# Mutating a nanobody against YwiB

The target was YwiB, a putative beta-barrel protein from Lachnospiraceae. Its site combined hydrophobic strand residues with loops bearing aromatic and charged side chains.

Target sequence: MTKDVLVSINGLQIARQSEEAEPVEVITAGDYYKKNNKHYVIYDEVTEGFAGTTKNIIKLQEDCVDITKRGITNVHMVFEKNKKNVTCYETPFGSLMLGINAKDIKITEEENDISVDVRYALELNYEHLADCTIKMAIQSKDGGDFHICS

Starting nanobody (VHH): EVQLVESGGGLVQPGGSLRLSCAASGRTSDILVMGWYRQAPGKGRELVAGIFVINGSTGYADSVKGRFTISRDNAKNTLYLQMNSLRPEDTAVYYCAFDRNLRLFPPSSRSAYWGQGTLVTVSS

Here is the predicted structure of the unmutated complex.
């Protein structure tokens, strides 16, 4: 896996049930590194209508997906198989309590590709809202010569 | 399958007040957030105010805090924006949006229902 990566994520939005595949919600450049047997992916997102960015930090380890957003929105979503995690989702519209109950997590690692599939139940203010899926791909950039700075 | 119709725009003098209404028809049980956006000539669409349906939490753009108030009437399925102490820079087309997703950004979200807009002009 190269340091410069392409990040593709579908399903991070909180939505009512949908029978159709949604468009890929994020396709962006990001930074990848591995530390202590964990994969870290960092990318910035721009929110139309707001100055500044939101930094996204994705941490992947065996059976755990950890997504932190800091900036225009703030949240720390932790997906752990068969465990409910609760987090505060802060937005310009105010704050919500999210409950995240991950049902299945599959992380597939290859030399130049990391694939993540998460199925989870989402709660808002302790009430079941939806069953959701996140699909994520982190891919080495084409033509990337990855030289350590001289 | 939600239709939104804004009303209440018009011409007003600086310092004046307007109340915008957004009447919703159709099934709104799936809506998570409701908001007001505006677009001035030559600028992008920007958030003005929003409210989370489930807990009533509200938020405002810094430029309108203390002057604008978002509210809703569940019985009438209507979202309101009370605009006080209006300034010339508040001149814009105002849009309401009802979103089934908590991704309220960007304003062009495909999960959101949008009204057609109502023009507010603040001029002496």
């Amino acid at each position: 896996m190269t340091k410069d990566v392409l990040v593709s994520i579908n399903g991070l939005q909180i939505a009512r049930q949908s029978e159709e595949a949604e468009p890929v919600e994020v396709i962006t450049a990001g930074d990848y590194y591995k530390k202590n047997n964990k994969h870290y992916v960092i990318y910035d997102e721009v929110t139309e209508g707001f100055a500044g960015t939101t930094k996204n930090i994705i941490k992947l380890q065996e059976d755990c997906v950890d997504i932190t957003k800091r900036g225009i929105t703030n949240v720390h979503m932790v997906f752990e198989k068969n465990k409910k995690n609760v987090t505060c989702y802060e937005t310009p519209f105010g704050s919500l309590m999210l409950g995240i109950n991950a049902k299945d997590i599959k992380i597939t690692e290859e030399e130049n590709d990391i694939s993540v599939d998460v199925r989870y139940a989402l709660e808002l203010n302790y009430e079941h809202l939806a069953d959701c899926t996140i699909k994520m791909a982190i891919q080495s950039k084409d033509g990337g010569d990855f030289h350590i700075c001289s | 399958e939600v239709q939104l119709v804004e009303s209440g725009g018009g011409l007003v003098q600086p310092g004046g007040s307007l109340r915008l209404s957004c009447a919703a028809s159709g099934r709104t049980s799936d809506i998570l957030v409701m908001g007001w956006y505006r677009q001035a000539p030559g600028k992008g669409r920007e958030l003005v105010a929003g409210i989370f349906v489930i807990n009533g939490s509200t938020g405002y753009a810094d430029s309108v805090k203390g002057r604008f108030t978002i509210s809703r009437d569940n019985a009438k399925n209507t979202l309101y924006l009370q605009m006080n102490s209006l300034r010339p820079e508040d001149t814009a087309v105002y849009y309401c949006a009802f979103d089934r997703n908590l991704r309220l950004f960007p304003p062009s979200s495909r999960s959101a229902y949008w009204g057609q807009g109502t023009l507010v002009t603040v001029s002496s």

Numbering is sequential along each chain, not by an antibody scheme. At the start, the binder's CDR2 lay against the target's T91 to L96 stretch, CDR1 met target R16 and L129, and CDR3 reached target I14, Y89 and T47. All structures and outcomes here came from prediction, not measurement, and real binding may differ. Each step mutated the working design, the best one up to that point.

## 1. Positions 50, 52 and 104

The mutations were G to Y at position 50, F to G at 52 and L to I at 104. Binder F52 had rested on target T91, F93, G94 and L96, while binder L104 and, faintly, G50 met target F93.

Predicted binding dropped sharply, and the starting design was kept. No reliable pose emerged. Removing the ring at 52 or crowding position 50 could have been responsible.

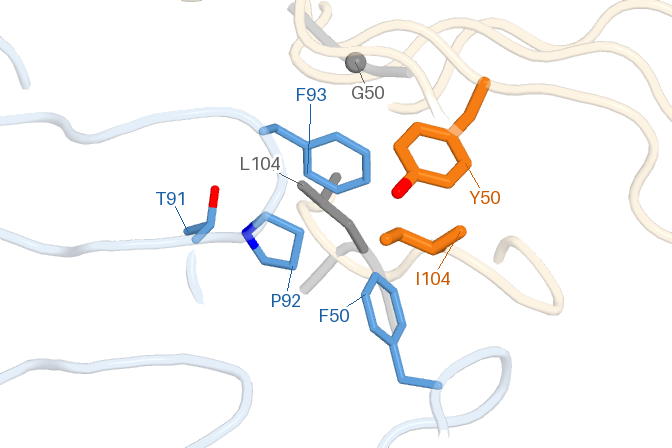
L to I at 104 and G to Y at 50 beside target F50, T91, P92 and F93, with old side chains gray, new ones orange and target residues blue. Dashes in these pictures mark polar contacts in a single prediction; the text goes by what most predictions agree on, which may be fewer bonds.

## 2. Positions 52, 107 and 110

This step changed F to Y at position 52, P to L at 107 and R to K at 110. Only F52 had made steady contact, around target F93.

The combination improved predicted binding and became the working design. Binder Y52 kept the ring packing, extended it to target S95 and hydrogen-bonded to target T91. Binder L107 and K110 grazed target E48 and E22, respectively. No single mutation could be credited.

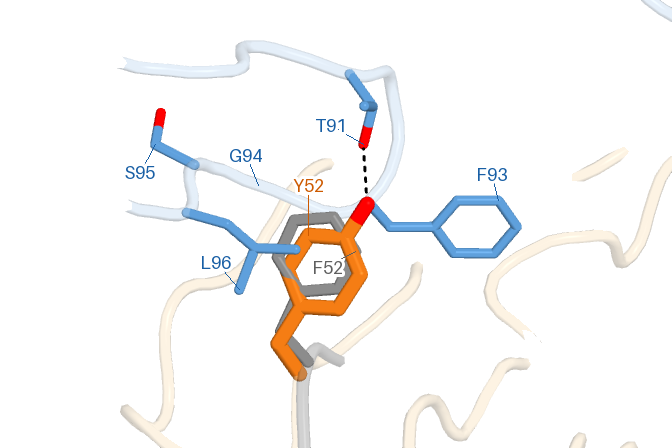
F to Y at 52 with target T91, F93, G94, S95 and L96.

## 3. Positions 32, 57 and 103

The mutations were L to E at position 32, S to Y at 57 and R to L at 103. Binder L32 had leaned on target R16 and L129. Binder S57 and R103 had hydrogen-bonded to the target backbone at S95 and E22, respectively.

Carrying these, the binder was expected to attach far less firmly, and they were dropped. It could not be placed with confidence. A charge beside the target's leucine, or the loss of either hydrogen bond, may have contributed.

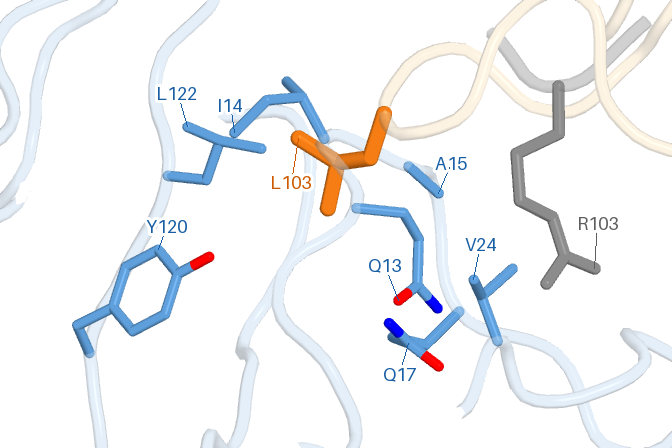
R to L at 103, overlaid on the earlier pose, near target Q13, I14, A15 and Y120.

## 4. Positions 30, 55 and 57

Next came D to N at position 30, N to V at 55 and S to D at 57. Binder D30 had a backbone hydrogen bond to target R16, and binder N55 and S57 both bonded to the backbone of target S95.

Per the model, this set probably impaired recognition, and it was not kept. The pose shifted, binder N30 lost contact, and binder V55 settled on target L96. Neither valine nor aspartate preserved the bonds to target S95, a plausible cause.

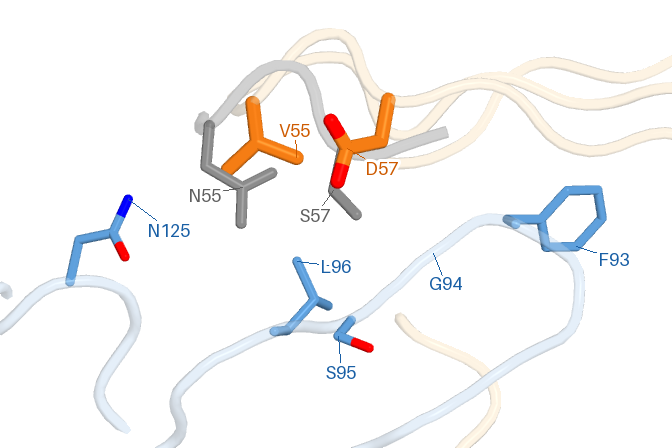
S to D at 57 and N to V at 55 near target F93, S95 and L96.

## 5. Positions 34, 101 and 110

The mutations were M to K at position 34, N to Y at 101 and K to R at 110. Binder N101 had sat against target A15, while M34 and K110 skimmed target F93 and E22, respectively.

This binder was predicted to engage less tightly than the working design, which stayed. Binder K34 had no steady contact, but Y101 added target Q13 and R110 formed a salt bridge with target E22. These contacts did not explain the decline.

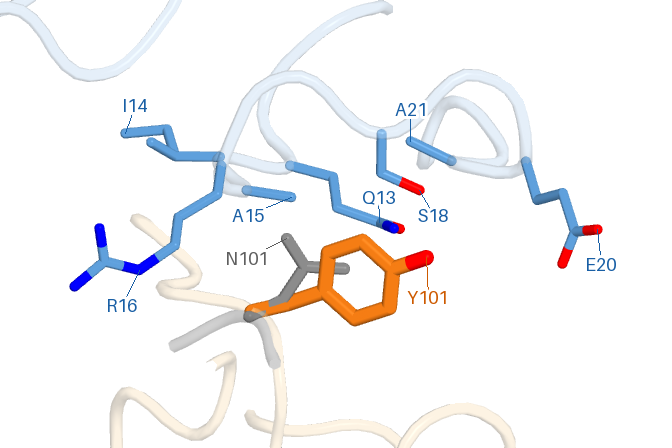
N to Y at 101 near target Q13, A15, R16 and A21.

## 6. Positions 32, 55 and 59

This step combined L to E at position 32, N to L at 55 and G to S at 59. Binder L32 had touched target R16 and L129, N55 had bonded to target S95, and G59 had paired backbone to backbone with target F93.

Modeling suggested much looser binding, and the set was discarded. No dependable pose was found. Glutamate at 32 had also featured in step 3, which cast suspicion on it without isolating it.

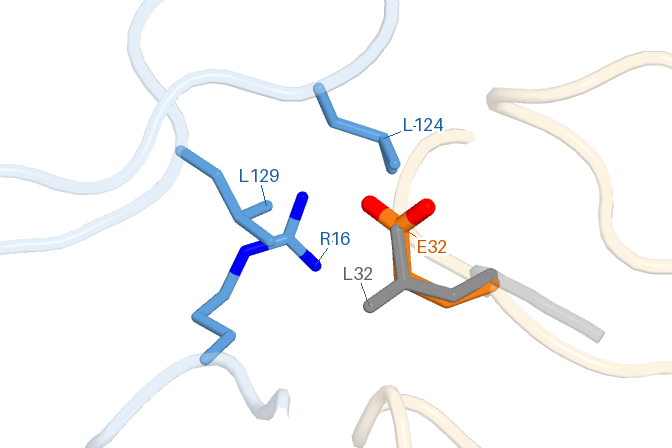
L to E at 32, overlaid on the earlier pose, with target R16, L124 and L129.

## 7. Positions 30, 32 and 100

The mutations were D to N at position 30, L to R at 32 and R to H at 100. All three old residues had contacted target R16, binder R100 only lightly.

Binding fell in the model, so the working design stood. Binder N30 and H100 made no steady contact. Binder R32 still lay on target L129 but brought a positive charge close to target R16, so repulsion was a likely contributor.

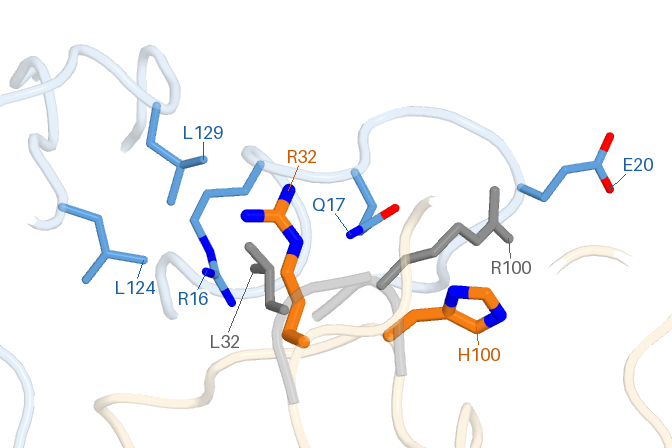
L to R at 32 and R to H at 100 near target R16, E20 and L129.

## 8. Positions 50, 57 and 102

This step changed G to M at position 50, S to W at 57 and L to I at 102. Binder G50 had brushed target F93, S57 had met target G94 and S95, and L102 had nestled against target I14 and L96.

The trio severely impaired predicted binding and was set aside. With no trustworthy pose, the cause stayed uncertain, though large side chains at two small CDR2 positions may have blocked a close approach.

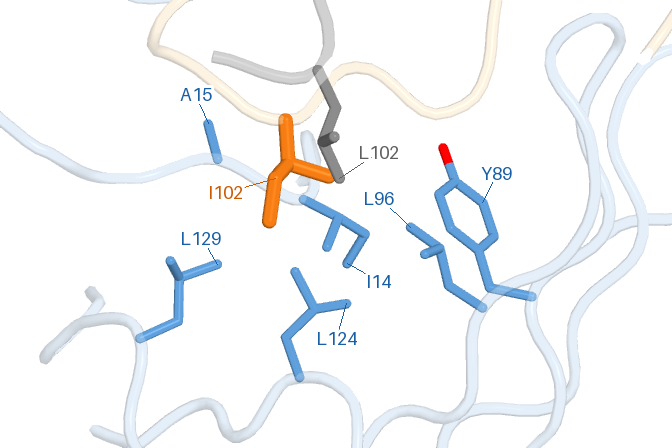
L to I at 102, overlaid on the earlier pose, with target I14, Y89 and L96.

## 9. Position 101

The only mutation was N to Y at position 101, where the asparagine had rested on target A15.

With it, the binder was expected to attach less firmly, and asparagine was retained. The tyrosine still met target A15, but binder L32 lost target L129 and binder Y52 lost target S95. In this setting, the larger ring seemed to unsettle packing elsewhere.

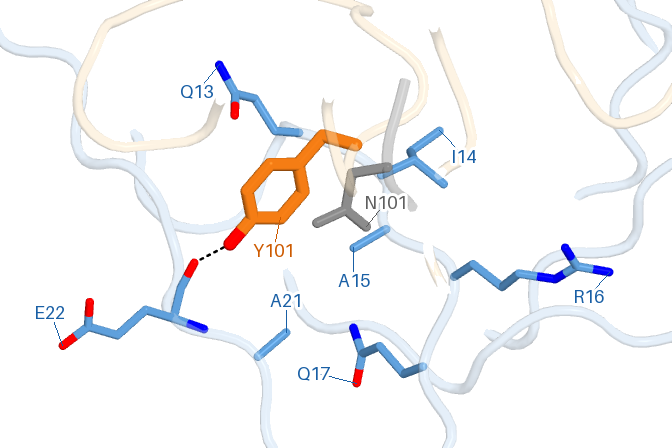
N to Y at 101 near target Q13, A15, R16 and E22.

## 10. Position 57

This step changed S to Y at position 57 alone. The serine had lain against target G94 and hydrogen-bonded to the backbone of target S95.

Per the model, recognition suffered greatly, and serine stayed. Binder Y57 only skimmed target F93 to S95, and binder N55 also lost its bond to target S95. A short hydroxyl side chain can reach a nearby backbone, whereas the long ring probably held CDR2 away.

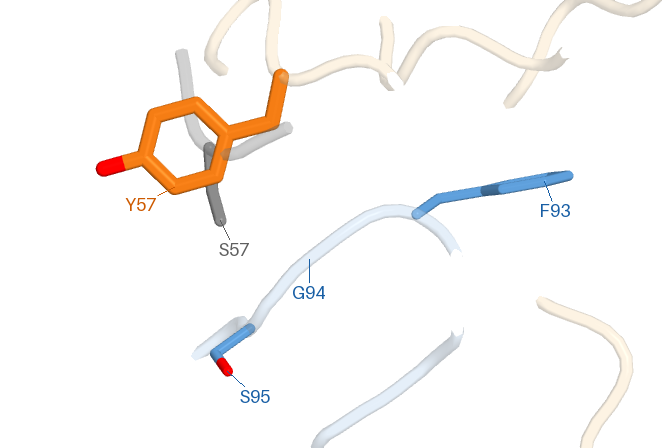
S to Y at 57 beside target F93, G94 and S95.

## 11. Position 52

The mutation was Y to R at position 52. The tyrosine had hydrogen-bonded to target T91 and covered target F93 through L96.

This binder was predicted to engage far less tightly than the working design and was dropped. Its placement was uncertain. A flexible, charged side chain was presumably a poor substitute for a ring on this largely nonpolar patch.

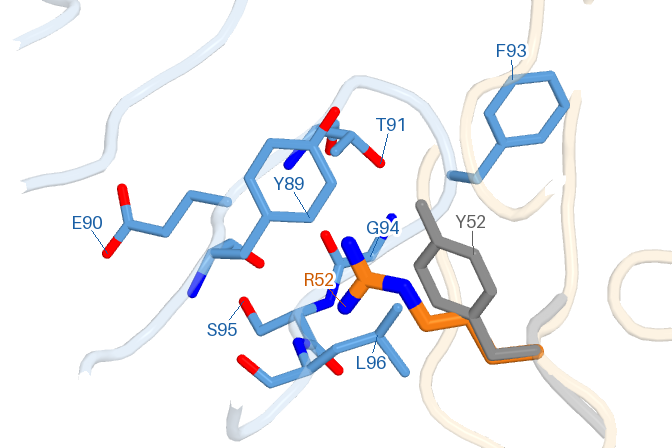
Y to R at 52, overlaid on the earlier pose, with target T91, F93 and L96.

## 12. Position 52

Next came Y to F at position 52, removing the hydroxyl from the residue that had bonded to target T91.

The modeled complex suggested essentially unchanged binding, and tyrosine was kept. Binder F52 covered the same target residues without the hydrogen bond. The ring therefore appeared to matter more than the hydroxyl, and the gain in step 2 may have involved the mutations at 107 and 110.

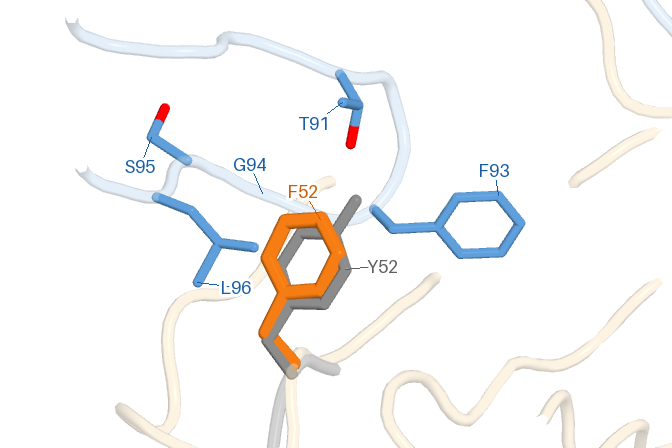
Y to F at 52 with target T91, F93, G94, S95 and L96.

## 13. Positions 52, 57 and 106

The mutations were Y to L at position 52, S to V at 57 and P to D at 106. Binder Y52 and S57 had both met target G94 and S95, while binder P106 had no steady partner.

Predicted binding declined, and the working design stood. Binder L52 lost target T91 and S95, and the hydrogen bonds from binder positions 55, 57 and 59 disappeared. Binder D106 sat near the similarly negative target E48. Both a loosened CDR2 and repulsion were plausible causes.

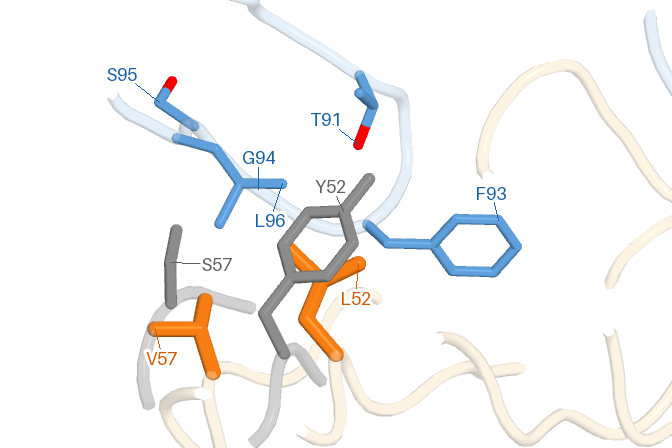
Y to L at 52 and S to V at 57 near target T91, F93 and S95.

## 14. Positions 50, 54 and 104

This step changed G to V at position 50, I to S at 54 and L to Q at 104. Binder I54 had pressed on target L124 and N125, and the other two had grazed target F93.

The combination weakened predicted binding and was not kept. The pose moved, binder S54 made only glancing contacts, and Q104 brushed target Y89. Binder L47 left target F50 and P92. Lost hydrophobic packing probably contributed.

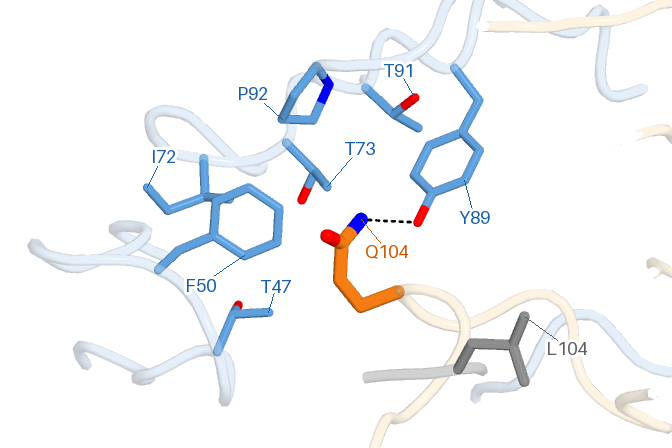
L to Q at 104, with the old binder overlaid on the new pose, near target F50, Y89 and T91.

## 15. Position 54

The single mutation was I to V at position 54, where isoleucine had contacted target L124 and N125.

Carrying valine, the binder was expected to attach more firmly, and it became the working design. Binder V54 kept both partners, while L104 gained target T91 and F105 gained target G49. A smaller side chain that remained hydrophobic may have let CDR3 settle closer.

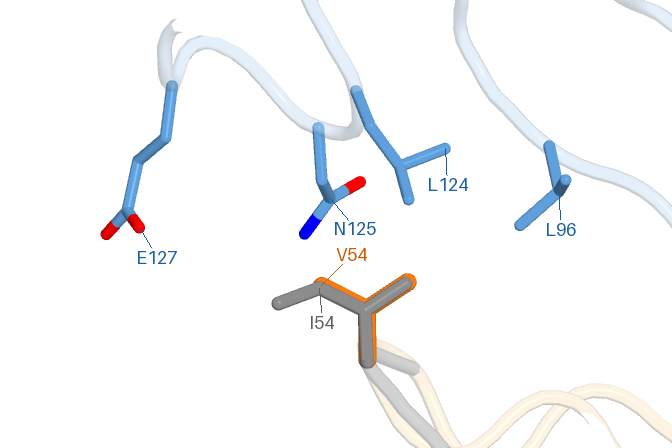
I to V at 54 with target L96, L124, N125 and E127.

## 16. Positions 33, 101 and 111

The mutations were V to L at position 33, N to Y at 101 and S to W at 111. Binder V33 had touched target F93, and N101 had met target A15 and the backbone of target R16. Binder S111 had no steady contact.

Per the model, the set probably enhanced recognition, and it was carried forward. The pose shifted, with binder L33 and W111 both against target F93 and Y101 across target Q13, A15 and A21. Binder L102 gained a backbone pairing with target I14. Tyrosine at 101 had been unfavorable alone, so its fit may have depended on the other mutations or the new pose.

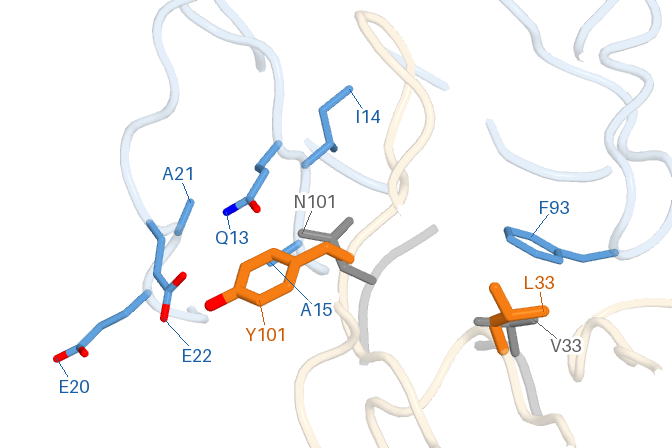
N to Y at 101 and V to L at 33 near target Q13, A15, A21 and F93.

## The final design and what the target favors

Step 16 gave the best design, with predicted binding far better than at the start. It carried L33, Y52, V54, Y101, L107, K110 and W111.

Final sequence: EVQLVESGGGLVQPGGSLRLSCAASGRTSDILLMGWYRQAPGKGRELVAGIYVVNGSTGYADSVKGRFTISRDNAKNTLYLQMNSLRPEDTAVYYCAFDRYLRLFPLSSKWAYWGQGTLVTVSS

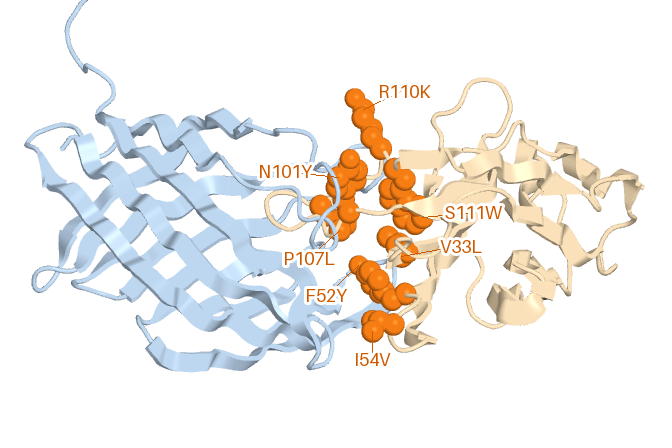
The final complex, with the target pale blue, the binder pale orange and side chains that differ from the start as orange spheres.

The predictions favor a binder that surrounds target F93 with nonpolar and aromatic side chains, here L33, L47, Y52, L107 and W111. In CDR2 they favor a ring at 52, either Y or F, and a compact hydrophobic residue at 54 against target L124. Short polar residues at 55 and 57, here N and S, suit the backbone of target S95, while binder G59 pairs with that of target F93.

In the final model, CDR3 broadened the interface. Binder L102 paired with target I14, F105 lay among target L12, I67, M77 and I134, and K110 formed a salt bridge with target E48. None of these was tested alone.

The predictions most clearly disfavor tyrosine at binder position 57 and arginine at 52, and they accept tyrosine at 101 only in some contexts. Combined mutations argue more tentatively against charge at 32, side chains larger than glycine's at 50, and an acidic residue near target E48.